# Recognizing an acidic helical surface on a GAT domain

The GAT domain of Arabidopsis thaliana TOM1-like protein 6 presents a mixed surface, with carboxylates lying beside nonpolar side chains on its helices. A binder must cover the greasy patches without stripping water from charges it cannot pair. Here the binder is an antibody Fv.

Target: EVEGLSLSSIESMRDVMDLLGDMLQAVDPSDREAVKDEVIVDLVERCRSNQKKLMQMLTSTGDDELLGRGLDLNDSLQILLAKHDAIAS

Starting Fv: VH: QVQLVQSGAEVKKPGASVKVSCKASGYTFTDHDLHWVRQAPGQGLEWIGYIDPKDGETYYNQKFKNRVTMTRDTSTSTAYMELSRLRSEDTAVYYCARARRTSFRGFWVLDIWGQGTTLTVSS VL: DIQMTQSPSSLSASVGDRVTITCKASQSLKIGRLQFLNWYQQKPGKAPKLLIYAGFLLQSGVPSRFSGSGSGTDFTLTISPVQAEDFATYYCQQTYNTPTTFGAGTKLELK

This is the structural model for those sequences.
Amino acid sequence: EVEGLSLSSIESMRDVMDLLGDMLQAVDPSDREAVKDEVIVDLVERCRSNQKKLMQMLTSTGDDELLGRGLDLNDSLQILLAKHDAIAS
Amino acid sequence: QVQLVQSGAEVKKPGASVKVSCKASGYTFTDHDLHWVRQAPGQGLEWIGYIDPKDGETYYNQKFKNRVTMTRDTSTSTAYMELSRLRSEDTAVYYCARARRTSFRGFWVLDIWGQGTTLTVSS
Amino acid sequence: DIQMTQSPSSLSASVGDRVTITCKASQSLKIGRLQFLNWYQQKPGKAPKLLIYAGFLLQSGVPSRFSGSGSGTDFTLTISPVQAEDFATYYCQQTYNTPTTFGAGTKLELK
């Protein structure tokens, strides 16, 4: 996200993450070919980029509620990306 | 880079056939379904069908089912669409378009398009 | 077949404006969170160009002034701010069922 941490930026990042989650849940975890799906690859790249942006935003926010929401999102992103990486390995 | 280059403009009489080619480059031809879409003058887009280049399996819009044949030559990375028993209403620009590779059946994202082939059918 | 009703059929705008284009499907295009809806831009004499897929995902290389929103049957393409190069015709496409179908198009013209 270009702007600082906000409810709208958190919600936008969560929408991408949630779609990736649904798509990963639909693939066979033993089928490495399934995660080469170009939409899955695109969403993974978006989620990785978003996580880096989120980590930067979290270090500069002064709003406790946004910080809490952002930390929850970061945890969810980390779990989801680890799930993808385990299938792709 | 990734591109689809189509054959040139055609002028045909009613009752004739036309075969349009679409040459792919810059990607693995057999990994992506190839769709055909047409656009009559001043009109919107109309889907004709697709071919899976891996095995040659096709699916046609029922409107064209008995008049269209889609084929491909994997050795030249080229797809073909033949339309027979031409009528004046077949006058249109014909596009080939690549779908992204996906494991989700029917989830087509047409991310690369050919430049179009103009077909004019007149007596 | 799924009907795609696109509105308006045309609109005029100035550079800098915010415009919205809507697309309504005759049935839901959604399986889970996945939406089988794409948006394309077409300039005269050119092939369509993919802008948005899955209802809201911006295609690589497309400016962030384009955005997609909506869910199920109702979808919106937003351009803000409109630039000179954005005057074109826009099409939505459903890929939920065969035959895949397009909206009739929305022509965005310079005011």
């Amino acid at each position: 996200e270009v702007e600082g941490l906000s409810l709208s930026s958190i919600e936008s990042m969560r929408d991408v993450m949630d779609l990736l989650g649904d798509m990963l849940q639909a693939v066979d975890p033993s089928d490495r070919e399934a995660v080469k799906d170009e939409v899955i690859v695109d969403l993974v790249e978006r989620c990785r980029s978003n996580q880096k942006k989120l980590m930067q935003m979290l270090t500069s926010t002064g709003d406790d509620e946004l910080l809490g929401r952002g930390l929850d999102l970061n945890d969810s992103l980390q779990i989801l990306l680890a799930k993808h990486d385990a299938i792709a390995s | 880079q990734v591109q689809l280059v189509q054959s040139g403009a055609e002028v045909k009489k009613p009752g004739a056939s036309v075969k349009v080619s679409c040459k792919a480059s810059g990607y693995t031809f057999t990994d992506h379904d190839l769709h055909w879409v047409r656009q009559a003058p001043g009109q919107g887009l109309e889907w004709i069908g697709y071919i899976d280049p891996k095995d040659g399996e096709t699916y046609y819009n029922q409107k064209f089912k008995n008049r269209v044949t889609m084929t491909r030559d994997t050795s030249t990375s080229t797809a073909y669409m033949e339309l027979s028993r031409l009528r004046s209403e077949d006058t249109a620009v014909y596009y080939c378009a690549r779908a992204r590779r996906t494991s989700f059946r029917g989830f087509w994202v047409l991310d690369i398009w050919g430049q179009g082939t103009t077909l004019t059918v007149s007596s | 077949d799924i009907q795609m009703t696109q509105s308006p059929s045309s609109l005029s705008a100035s550079v800098g404006d915010r415009v919205t284009i809507t697309c309504k499907a005759s049935q839901s295009l959604k399986i889970g969170r996945l939406q089988f809806l794409n948006w394309y831009q077409q300039k005269p004499g050119k092939a369509p160009k993919l802008l948005i897929y899955a209802g809201f995902l911006l295609q690589s290389g497309v400016p962030s002034r384009f955005s997609g929103s909506g869910s199920g049957t109702d979808f919106t393409l937003t351009i803000s701010p409109v630039q000179a190069e954005d005057f074109a015709t826009y099409y939505c496409q459903q890929t939920y069922n065969t035959p895949t179908t397009f909206g009739a198009g929305t022509k965005l013209e310079l005011k």

Binder residues are marked HC (heavy chain) or LC (light chain), and unmarked residues belong to the target. Numbering runs sequentially along each chain. All structures and binding effects are computed, and none is measured. Each mutant is compared with the reference, the best design up to that point.

## CDR-L1 and CDR-H3 at the carboxylates

The first mutant combines HC E57D, HC T102S and LC R33K. HC E57 has no steady contact, HC T102 hydrogen-bonds to D37, and LC R33 lies against D18 and D22, holding D22 by a salt bridge and a backbone hydrogen bond. If these mutations are made, the Fv is predicted to bind slightly worse. The serine keeps its bond, while the lysine adds L19 but loses the salt bridge. No single mutation can be blamed.

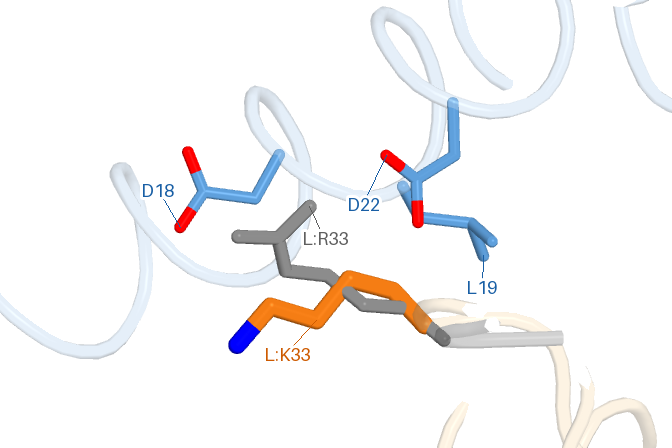
LC R33K beside D18, L19 and D22, with the old side chain gray, the new one orange and target residues blue. The close-ups each come from a single predicted structure, whose polar contacts are dashed; only those that persist from model to model count as bonds in the text.

HC S103I replaces a serine whose backbone bonds to D37. So edited, the Fv is expected to bind more strongly, and this mutant becomes the reference. Isoleucine keeps the bond and rests against A34 and D37, probably burying surface that serine leaves open.

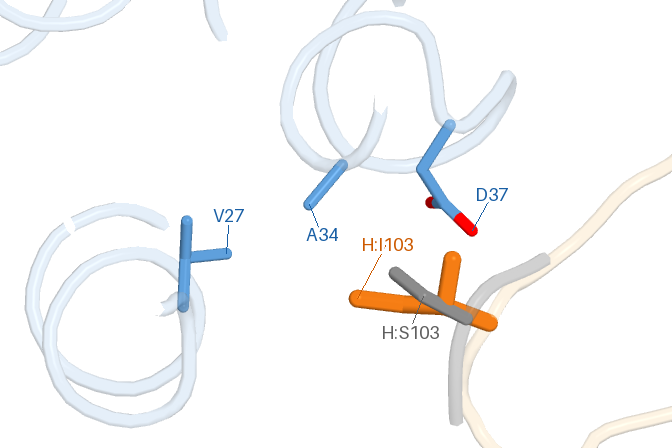
HC S103I with V27, A34 and D37.

LC L34D changes a leucine that touches L19. With it, the modelled association seems to deteriorate. The aspartate gives up L19 and sits near D22, while HC R101 loses its hold on E38. Charge repulsion and lost packing likely outweigh new contacts made by HC T102 and HC F107.

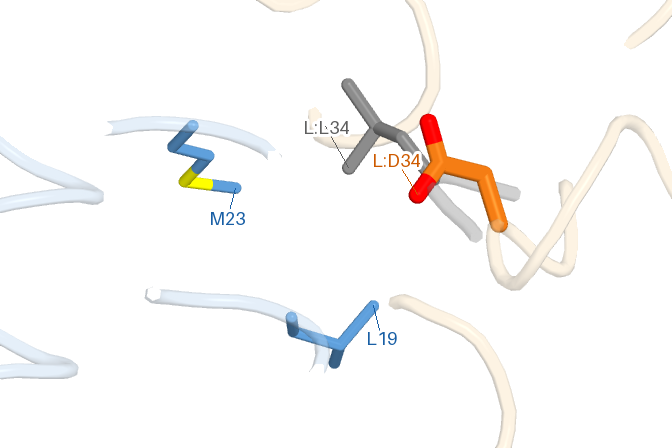
LC L34D with L19 and M23.

LC R33S removes the arginine that meets D18 and pairs with D22. Predicted affinity stands about level with that of the reference. Serine touches L19 and bonds to D22 through both backbone and side chain, which may compensate for the salt bridge. Like other neutral mutations, it is not retained.

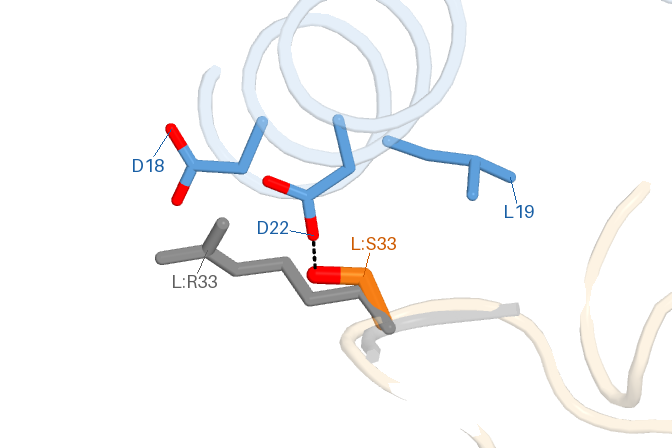
LC R33S with D18, L19 and D22.

## Along the CDR-H3 loop

HC F104H alters a ring that contacts M23, A26, D37 and I40. The computed effect on binding is roughly neutral. Histidine keeps only M23, suggesting that the wider reach of phenylalanine contributes little.

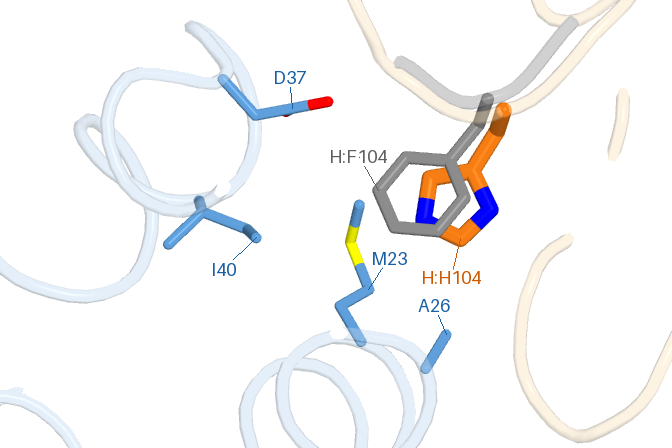
HC F104H with M23, A26, D37 and I40.

HC V109I enlarges a residue with no lasting target contact. If it is made, the Fv is predicted to bind about equally well. Isoleucine only grazes V39, probably too lightly to matter.

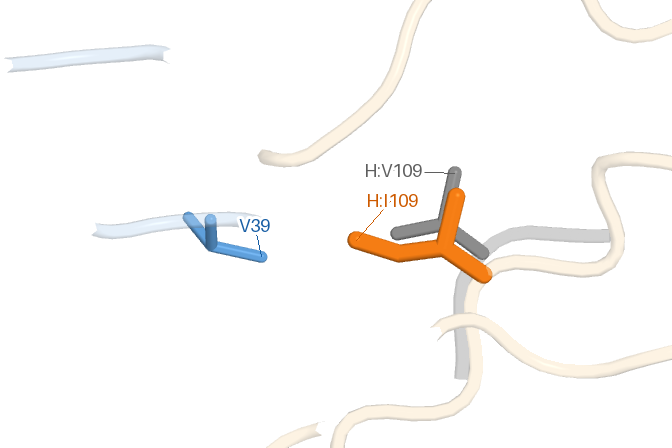
HC V109I near V39.

HC R100P replaces an arginine that forms a salt bridge with D42. Edited this way, the Fv is expected to bind far less strongly. The proline cannot be placed reliably, so its contacts are unknown. Loss of the positive charge or distortion of the loop backbone could be responsible.

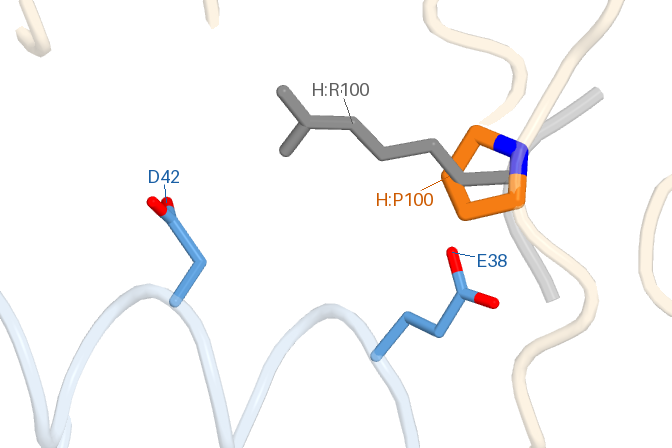
HC R100P with E38 and D42.

## The light-chain loops

The next mutant joins LC R33K, at the contact with D18 and D22, to LC G55A and LC T100V, at positions without steady contacts. With these, the modelled association seems to improve slightly, and all three enter the reference. Lysine again gains L19 and loses the salt bridge, and the other two stay off the target. The contacts do not explain the gain, and LC R33K also appears in the slightly weaker first mutant.

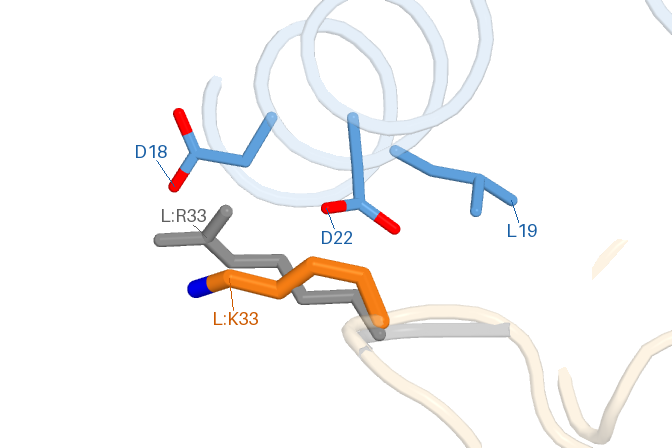
LC R33K with D18, L19 and D22.

LC L57Q changes a leucine lying against L43 and R46. Predicted affinity stands below that of the reference. Glutamine touches L19 and L43 and hydrogen-bonds to R46, while HC F104 loses A26. The new bond may not repay the cost of drawing an amide out of water.

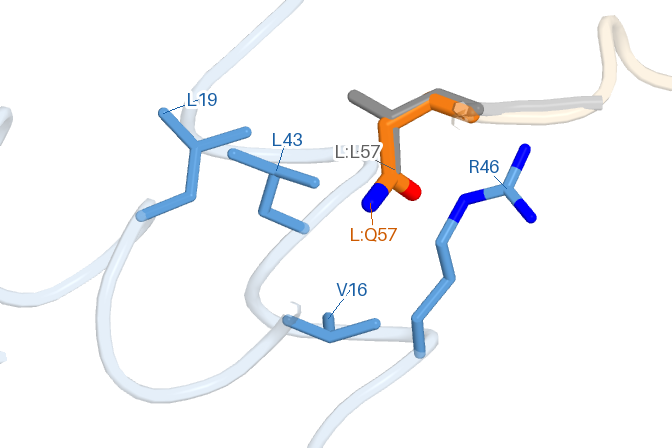
LC L57Q with V16, L19, L43 and R46.

LC V100S revisits a CDR-L3 position that stands clear of the target. Its computed effect is about neutral. Serine makes no steady contact either, so the valine seems dispensable.

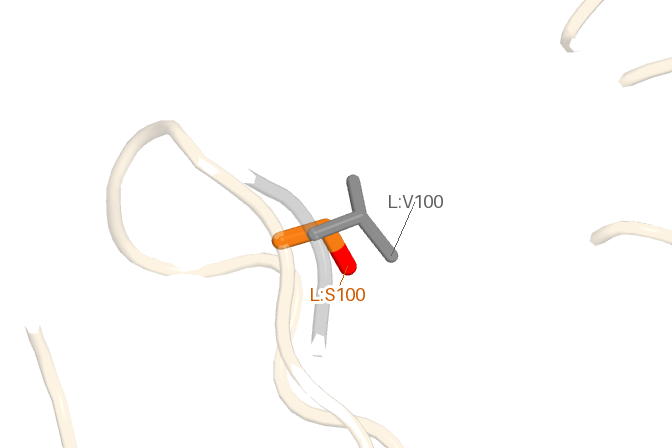
LC V100S, with no target residue close enough to draw.

LC F56I removes a ring that covers D15, V16 and L19. If it is made, the Fv is predicted to bind worse. Isoleucine merely brushes D15 and V16, and HC F104 loses D37. A broad, flat ring probably spans this stretch of helix better than a short, branched chain.

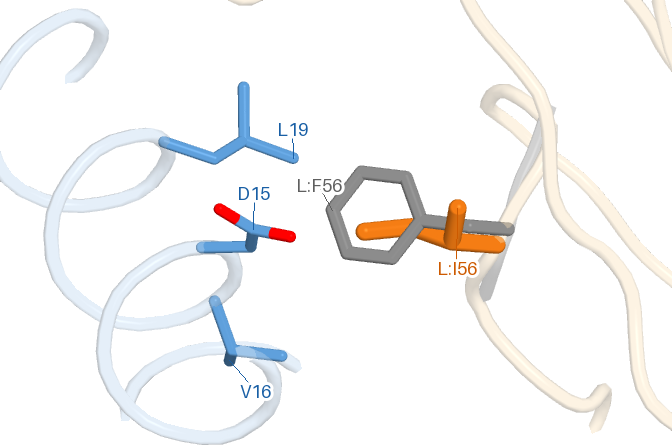
LC F56I with D15, V16 and L19.

## Both chains around D22, M23 and V39

HC F104V shrinks the side chain that reaches M23, A26, D37 and I40. So edited, the Fv is expected to bind about as strongly. Valine hardly reaches M23, while LC Y53 gains packing against D42. As with histidine, the phenyl ring appears replaceable despite its extensive contacts.

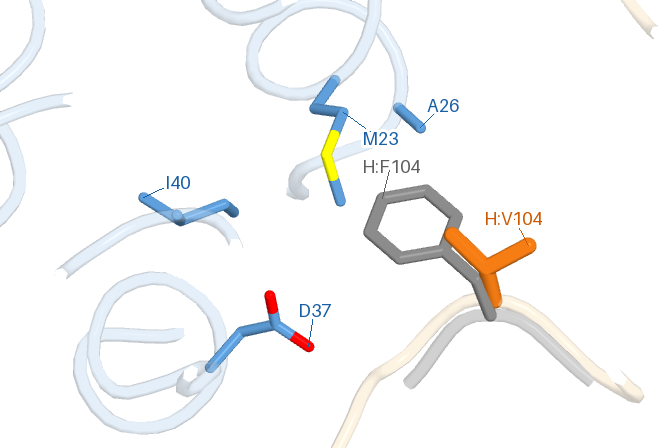
HC F104V with M23, A26, D37 and I40.

HC F104V returns alongside LC K33E and LC Y53W. The lysine touches D18, L19 and D22, and the tyrosine meets V39 and bonds to D42. With all three, the modelled association seems to hold. Valine touches M23, tryptophan lies against V39 and D42, and glutamate keeps the backbone bond to D22 despite nearby like charges. New HC R100 contacts with E38 and D42 may offset some repulsion, but the effects cannot be separated.

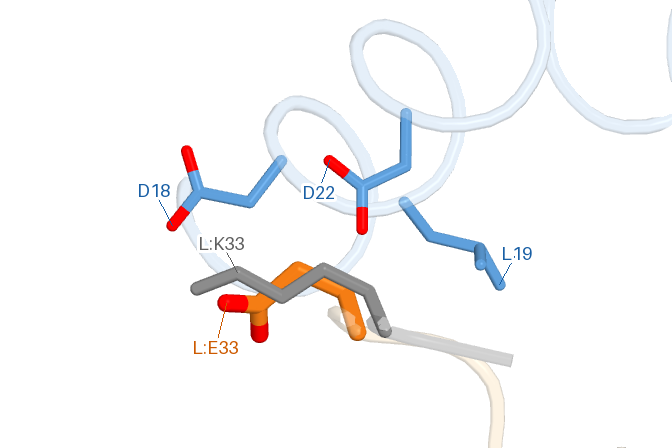
LC K33E with D18, L19 and D22.

Another mutant combines HC I103L, LC I31S and LC K33S. HC I103 bonds through its backbone to D37, LC I31 skims D22, and LC K33 spans D18, L19 and D22. Predicted affinity stands below that of the reference. Leucine keeps the bond and touches A34, and LC S31 still skims D22. LC S33 bonds to D22, but both it and LC F56 lose L19. Uncovering L19 may matter, though serine at LC 33 is tolerated alone in the earlier mutant.

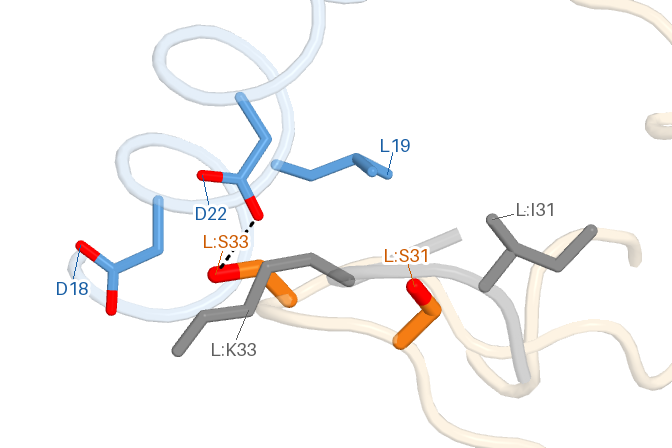
LC K33S and LC I31S with D18, L19 and D22.

HC T102N, HC F107I and LC I31H alter, respectively, a hydrogen bond to D37, packing against V39 and a glancing contact with D22. Their computed effect on binding is negative. All three new side chains touch the target only faintly, and HC R101 and HC F104 lose contacts too. CDR-H3 may sit less snugly, though no mutation is isolated as the cause.

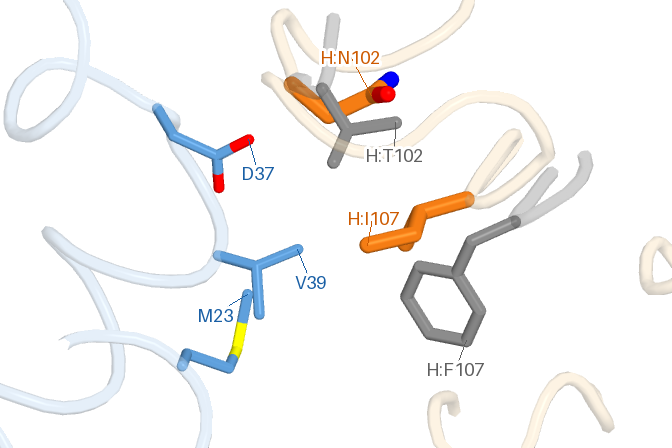
HC T102N and HC F107I with M23, D37 and V39.

HC F107L alone replaces the ring resting on V39. If it is made, the Fv is predicted to bind better, and the mutation is kept. Leucine still meets V39, so the contacts do not explain the gain; a smaller side chain may simply fit with less strain.

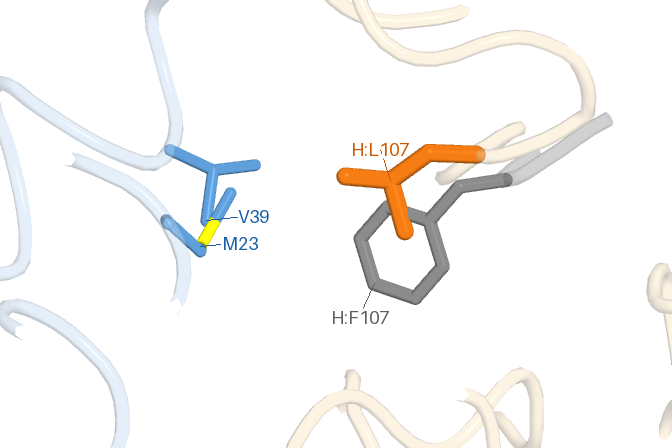
HC F107L with M23 and V39.

## The whole interface

The best design carries HC S103I, HC F107L, LC R33K, LC G55A and LC T100V. It is predicted to bind far better than the starting Fv, with moderate confidence in the modelled interface.

Final Fv: VH: QVQLVQSGAEVKKPGASVKVSCKASGYTFTDHDLHWVRQAPGQGLEWIGYIDPKDGETYYNQKFKNRVTMTRDTSTSTAYMELSRLRSEDTAVYYCARARRTIFRGLWVLDIWGQGTTLTVSS VL: DIQMTQSPSSLSASVGDRVTITCKASQSLKIGKLQFLNWYQQKPGKAPKLLIYAAFLLQSGVPSRFSGSGSGTDFTLTISPVQAEDFATYYCQQTYNTPVTFGAGTKLELK

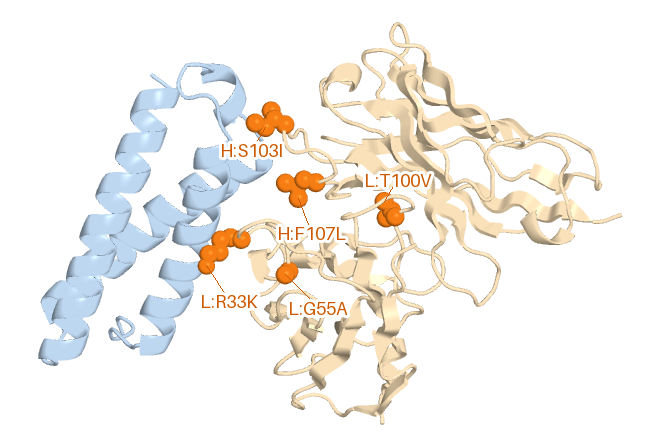
The final complex, with the target pale blue, the binder pale orange and side chains that differ from the start as orange spheres.

Although the site is acidic, the predictions favor well-fitted nonpolar side chains: isoleucine at HC 103 against A34, leucine at HC 107 against V39, leucine at LC 34 against L19 and M23, phenylalanine at LC 56 across D15, V16 and L19, and leucine at LC 57 against L43 and R46. The favored design also keeps hydrogen bonds from HC 101–103 to K36, D37 and E38, and arginine at HC 100, although only proline is compared with it.

HC 104 accepts smaller side chains. LC 33 accepts varied ones, all of which preserve its backbone bond to D22. The predictions disfavor proline at HC 100, a carboxylate at LC 34, a polar amide at LC 57 and a branched aliphatic chain in place of the ring at LC 56.